# A nanobody interface with the cobalamin biosynthesis protein CbiG

The target is CbiG from an unclassified Mesorhizobium, possibly a single domain of it: MELGEAMIIAGIGCRRAAGVEEILAAVRATLDHYQVAPERLAALATGSIKTGEPGIIEAAKQLNVPLKLVSSVELTKADNHALSVSERSLELTGVGSLSEAAALGAGGAGARLLGVRLAVGSVTCALAQTDGEISR

The starting binder is a nanobody: QVQLVESGGGLVQAGGSLRLSCAASGITSSIIFMGWYRQAPGKERELVAGITTRSGETYYADSVKGRFTISRDNAKNTVYLQMNSLKPEDTAVYYCAAPSSYDPDKNYWGQGTQVTVSS

A model of the two together, with the target as the first chain:
Amino acid sequence: MELGEAMIIAGIGCRRAAGVEEILAAVRATLDHYQVAPERLAALATGSIKTGEPGIIEAAKQLNVPLKLVSSVELTKADNHALSVSERSLELTGVGSLSEAAALGAGGAGARLLGVRLAVGSVTCALAQTDGEISR
Amino acid sequence: QVQLVESGGGLVQAGGSLRLSCAASGITSSIIFMGWYRQAPGKERELVAGITTRSGETYYADSVKGRFTISRDNAKNTVYLQMNSLKPEDTAVYYCAAPSSYDPDKNYWGQGTQVTVSS
């Protein structure tokens, strides 16, 4: 049964204490690049190591979407399907692209990336399309 | 190679206006966003305003909403920051930036232009 259009999840990678403005800019510029209507955005996602990052929390609030924290186990599993690899990300998080892995992890088994993650300043953002449910 | 040159800074009284310009060369499709950052003495550099290169959507820090306007002239590869109702708190070095969309550790920055708002 189809419940509607597939939902979009934005996975976020950033340095500690990244500002809300850059995070919002990264999300909006990435949606713009892939020509995704903002209304299709269903969640922000990031790794659980980012728990408590105020910029990410505030960005989710301003975008009026939930923030999904993806466990390190789910990030590693999802990273097998990432399109890009960063040496810095591997060293800091254990995955080649935190933003891609988080978007895929939050989207669940059927999630697929719309493309490689994009960067605005120190923030990376990747978009994953789901089959209408957001993994917990 | 992306090169950015800012101009238009200066000294202005509170309540006044300035227009900053950022002339860009070497812009490629890998640049999806251009922005103005500022750094006041003793503070971190912060994003003030930005514009997307495809559709021209704009973003502003809360501290400047309603006072600053970012725009882009695609034909000249130039980004502008119109700054109205300036406050002493706006005093900073303003930088134009064109972050690489592929490498978050790689940013293209201008040399900066000083804006000083006297009370």

The site pairs a target helix, running through E21, A25, A29 and D32, with a strand containing L118, A119 and V120. The nanobody's CDR1, CDR2 and framework meet the helix, while CDR3 lies along the strand. Numbering is sequential along each chain, and every substitution is in the binder. All structures and outcomes here reflect a computational model's view of the interface, not laboratory measurements.

## CDR3 and the target strand

Design 1 makes P99N and P104N. In the starting binder, P99 rests on target V120 and G121, and P104 on A119 and T124. The prediction for this pair is that binding goes up. N99 hydrogen-bonds to the backbone of target A119, while N104 bonds to that of R117 and pairs its own backbone with A119. Proline cannot donate hydrogen bonds, so asparagine plausibly suits an exposed strand better. This becomes the working design.

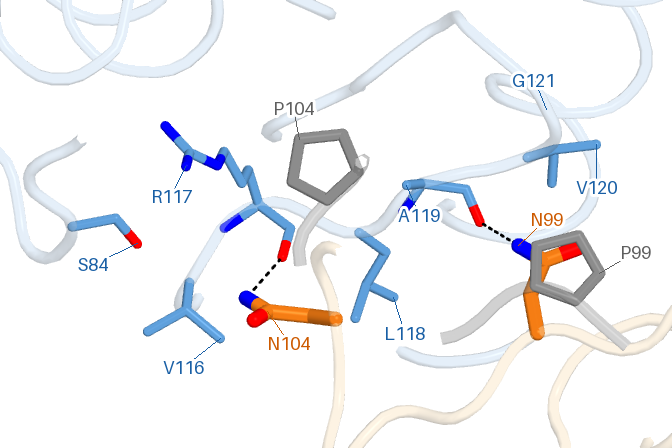
P99N and P104N beside target V116 to G121, with the old binder laid onto the new pose, old side chains gray, new ones orange and target residues blue. In every panel, a dashed line is a polar contact in that particular model; the text goes by what most predictions agree on, which may be fewer bonds.

## CDR1, CDR2 and the helix

Design 2 combines T52Y and S101R. T52 sits against target A29 and D32, and S101 against H33. According to the prediction, this variant binds far worse than the working design. The model finds no reliable placement for it. Both replacements are much larger, so crowding is a possible cause.

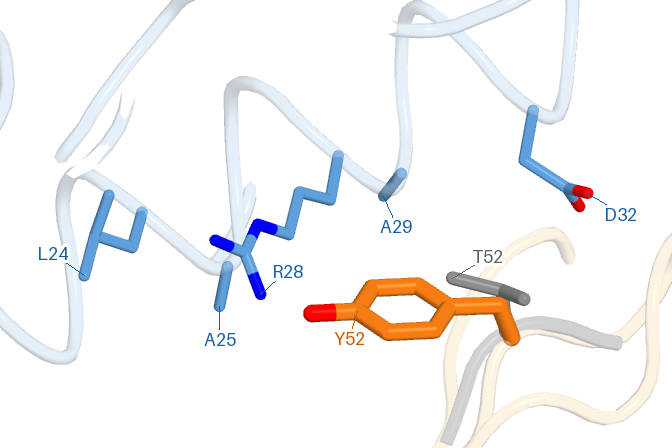
T52Y with target R28, A29 and D32.

Design 3 makes R54S and D105N. R54 engages target D32 and Q35, and D105 forms a salt bridge with target R117. Predicted binding worsens sharply. Both new residues only graze the target, and binder N104 loses its backbone bonds. Either removed charge may have helped hold its loop in place.

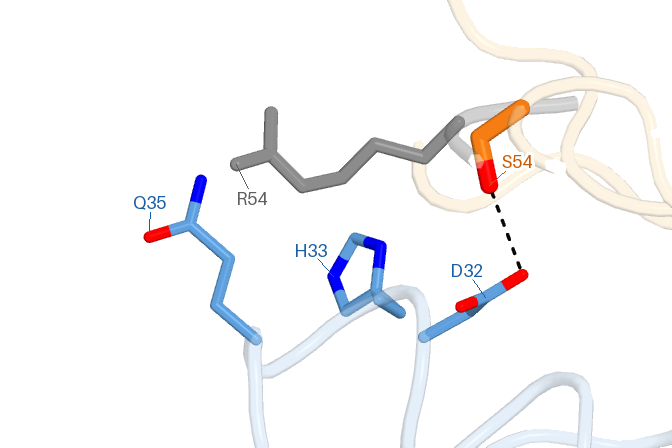
R54S with target D32, H33 and Q35.

Design 4 pairs I32K with S55A. Binder I32 lies against target H33 and L118, and S55 hydrogen-bonds to target D32. The substitutions greatly reduce predicted affinity, and the complex cannot be modelled with confidence. A charge beside leucine or the loss of a hydroxyl beside aspartate could be responsible.

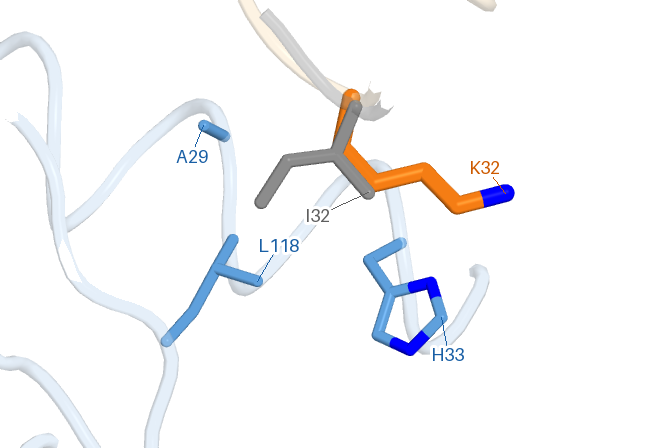
I32K with target A29, H33 and L118.

Design 5 introduces F33P and T53G. Binder F33 covers target A25, A29 and V120, whereas T53 only brushes D32. As a result of the changes, computed affinity falls steeply, leaving no dependable pose. Losing the ring that bridges helix and strand is a likely cause, though proline and glycine may also disturb the binder's backbone.

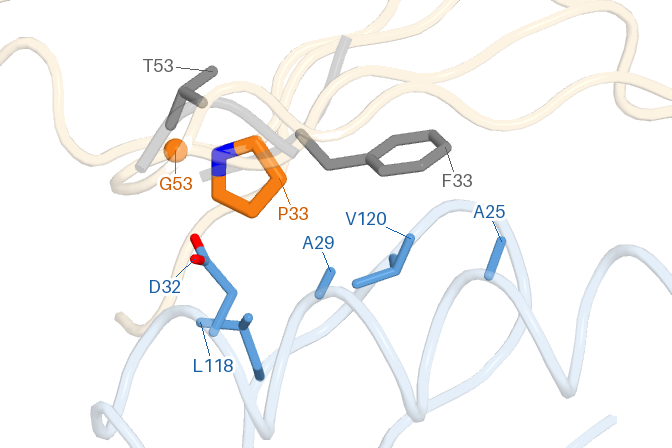
F33P and T53G with target A25, A29, D32 and V120.

## The strand and its flanking loops

Design 6 combines I32K with N104T. I32 touches target H33 and L118, while N104 touches V116 and L118 and bonds to the backbone of R117 and A119. The call is that predicted binding is far down. K32 retains the isoleucine's neighbors, but T104 shifts to target S122 and loses the backbone bonds. This suggests that CDR3 has slipped, although the lysine may also carry a cost.

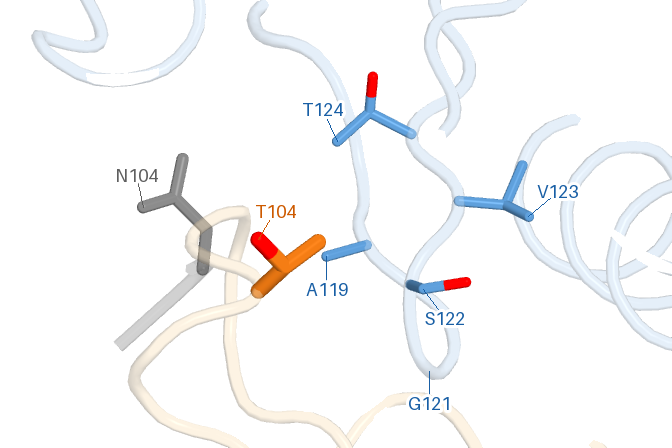
N104T with target A119 and G121 to T124, the old binder laid onto the new pose.

Design 7 makes N99D and N107D. These asparagines bond to the backbone of target A119 and G121, respectively. According to the prediction, the variant binds worse than the working design. D107 gains a salt bridge with target R15 and D99 bonds to G121, but binder residues 99 and 104 both lose their bonds to A119. The new charge pair apparently does not compensate, and the working design stands.

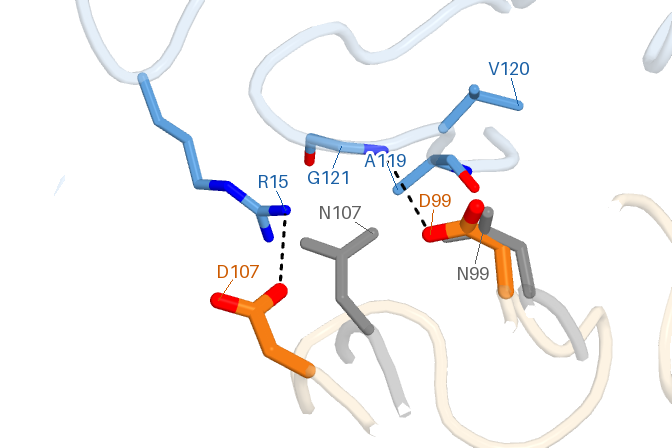
N99D and N107D with target R15 and A119 to G121.

## CDR2 along the helix, with CDR3 opposite

Design 8 makes Y59E and N107S. Y59 lies on target L24 and R28, and N107 bonds to the backbone of G121. Predicted binding improves. E59 keeps the L24 contact and forms a salt bridge with R28, while S107 preserves the G121 bond. Binder R54 also regains a salt bridge with target D32. Better charge pairing may explain the gain, and both substitutions join the working design.

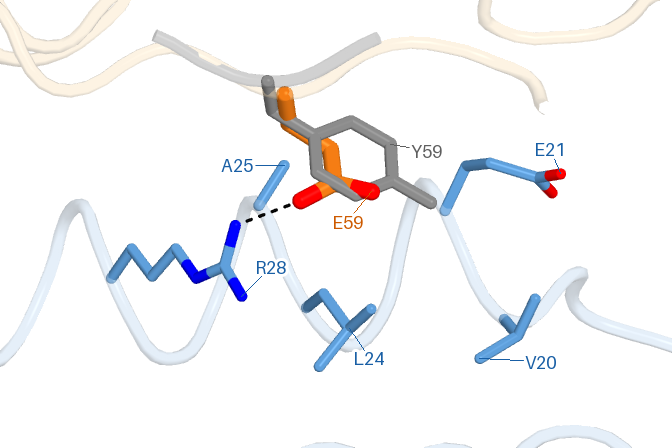
Y59E with target E21, L24, A25 and R28.

Design 9 combines T52Y with R54Q. T52 fits against target R28, A29 and D32, hydrogen-bonding to the aspartate, with which R54 also pairs. The substitutions markedly reduce predicted affinity, and no credible pose emerges. Tyrosine may again be too bulky, and glutamine cannot form the salt bridge.

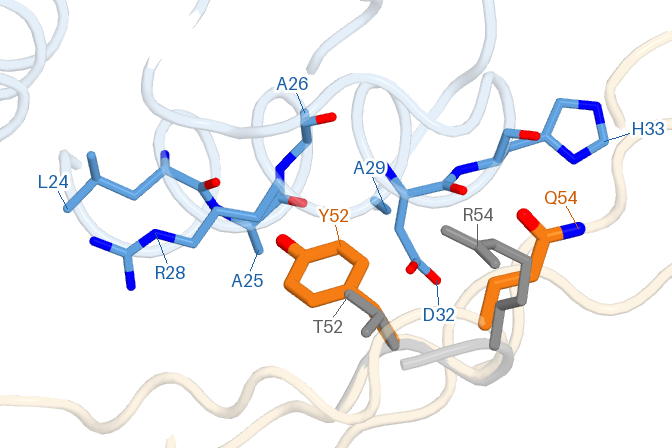
T52Y and R54Q with target R28, A29, D32 and H33, the variant laid onto the earlier pose.

Design 10 makes S55T and N104R. S55 bonds to target D32, while N104 touches V116 and L118 and bonds to the R117 backbone. As a result of this pair, computed affinity drops heavily, and the binder's position becomes uncertain. A long cation near target R117 is a plausible liability, but threonine's contribution is unresolved.

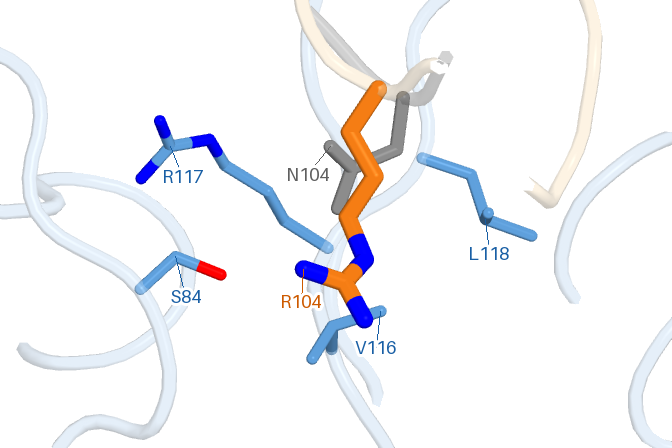
N104R with target S84 and V116 to L118, the variant laid onto the earlier pose.

## Around target A119 and V120

Design 11 pairs E57N with N99V. E57 makes only glancing contact with target R28 and P38, whereas N99 lies on A119 and V120 and bonds to the A119 backbone. Here the model calls binding far down and settles on no clear arrangement. Valine's side chain cannot hydrogen-bond, which may account for the loss.

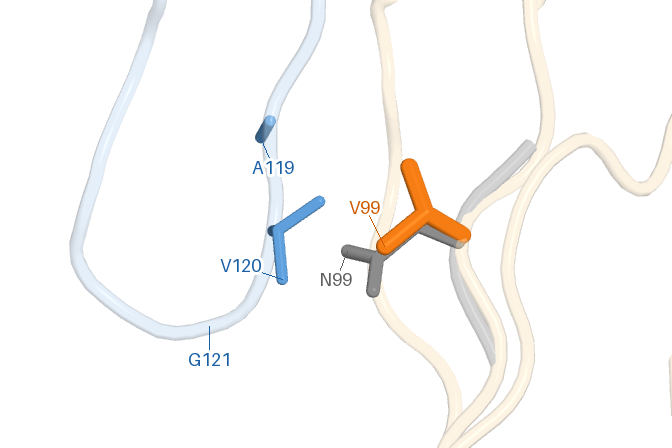
N99V with target A119 to G121, the variant laid onto the earlier pose.

Design 12 combines N99V with the reversion E59Y. N99 holds the target A119 backbone, and E59 touches E21 and L24 and pairs with R28. According to the prediction, this variant binds much worse than the working design. V99 still touches A119 and V120 but makes no hydrogen bond, and Y59 retains only E21. Nonpolar contact seems a poor replacement for these polar links.

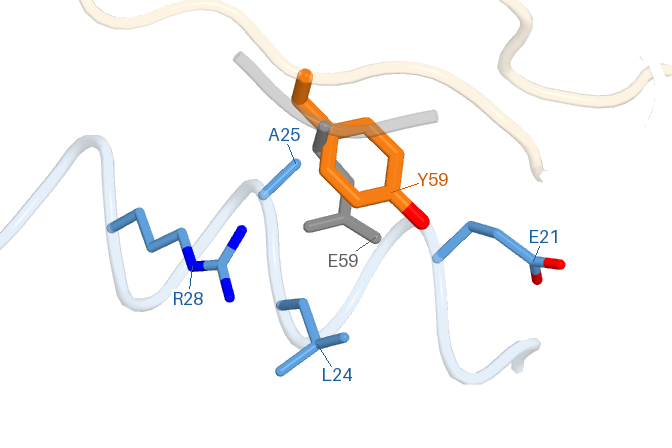
E59Y with target E21, L24, A25 and R28.

Design 13 makes I32L and N99D. I32 contacts target H33 and L118, and N99 bonds to the A119 backbone. Predicted binding worsens greatly, without a trustworthy pose. Aspartate lacks asparagine's donor group, a possible problem in design 7 too, though leucine's different branching may also matter.

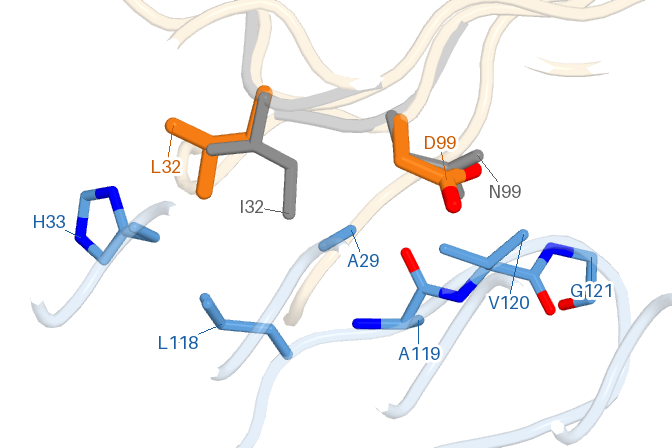
I32L and N99D with target H33 and L118 to G121, the variant laid onto the earlier pose.

## The R28 face and the strand edge

Design 14 introduces T52S and N104D. T52 meets target R28, A29 and D32, and N104 bonds to the R117 backbone. The substitutions strongly reduce predicted affinity, and the model cannot place the binder reliably. Serine gives up a packing methyl group and aspartate a hydrogen-bond donor, so either could be the cause.

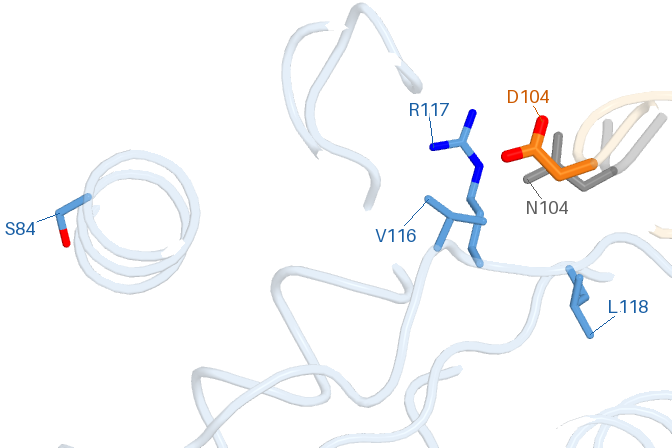
N104D with target S84 and V116 to L118.

Design 15 makes E57K and S101G. E57 skims target R28 and P38, and S101 touches H33. As a result of the changes, computed affinity decreases sharply. K57 finds no stable partner, G101 only grazes V116 and L118, and binder T52 loses R28. Repulsion from that arginine or a looser CDR3 might be involved, but the contacts do not settle the matter.

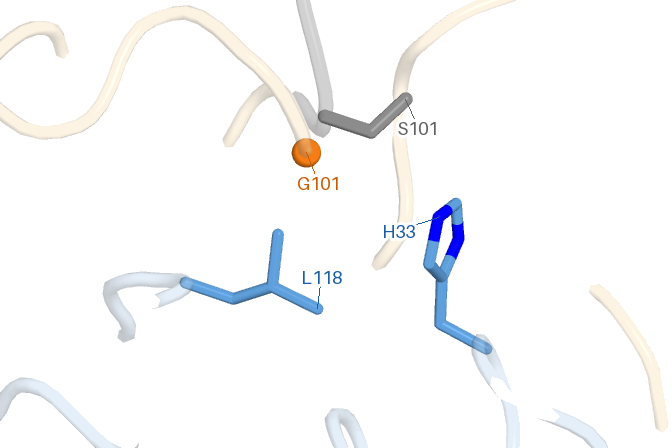
S101G with target H33 and L118.

Design 16 combines T52V and E57Y. T52 lies against target R28, A29 and D32 and hydrogen-bonds to D32, while E57 has only its marginal contacts with R28 and P38. The prediction is that binding goes up. V52 keeps the same neighbors without the hydrogen bond, Y57 lies against R28, and binder N99 adds a bond to the G121 backbone. Shape probably matters more than the hydroxyl at position 52, and tyrosine offers arginine a broad surface. Both substitutions are kept.

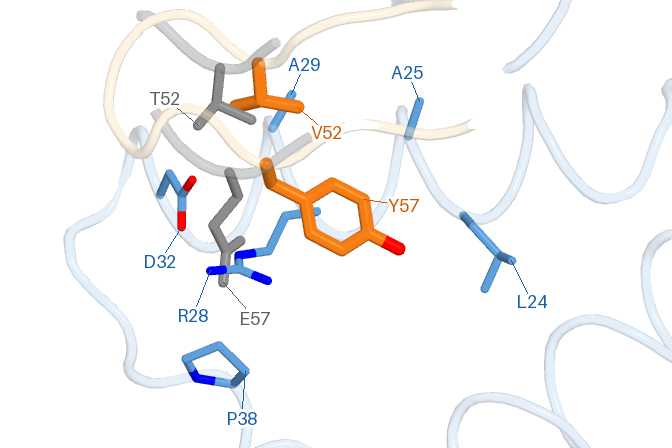
T52V and E57Y with target R28, A29, D32 and P38.

## The assembled interface

Design 16 is the best overall, with a confidently modelled interface and far better predicted binding than the start. It carries T52V, E57Y, Y59E, P99N, P104N and N107S: QVQLVESGGGLVQAGGSLRLSCAASGITSSIIFMGWYRQAPGKERELVAGIVTRSGYTEYADSVKGRFTISRDNAKNTVYLQMNSLKPEDTAVYYCAANSSYDNDKSYWGQGTQVTVSS

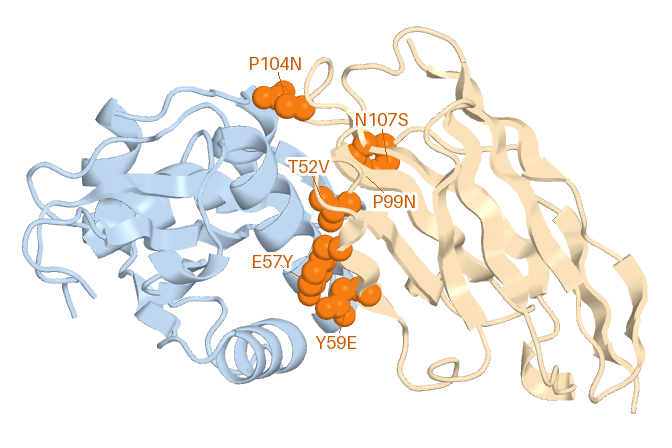
The final complex, with the target pale blue, the binder pale orange and side chains that differ from the start as orange spheres.

Because substitutions came in pairs, preferences at individual positions remain inferences. Along the target strand, the predictions favor compact, neutral hydrogen-bonding residues: binder N99, N104 and S107 engage the backbone from R117 to G121, while binder D105 pairs with R117. Binder I32 and F33 cover the nonpolar patch of target A25, L118 and V120.

On the helix, the predictions favor a small branched residue at binder position 52, an aromatic at 57 against target R28, and arginine at 54 beside target D32. Glutamate is favored at 59, although its clear contact in the final model is with target L24. Framework Y37 and L47 hold the end of the helix at target E21 and E22.

The predictions argue against tyrosine or serine at binder position 52, lysine at 32 or 57, and giving up F33, R54 or S55. They most consistently disfavor replacing N99 or N104, since every variant that does so is predicted to bind less well.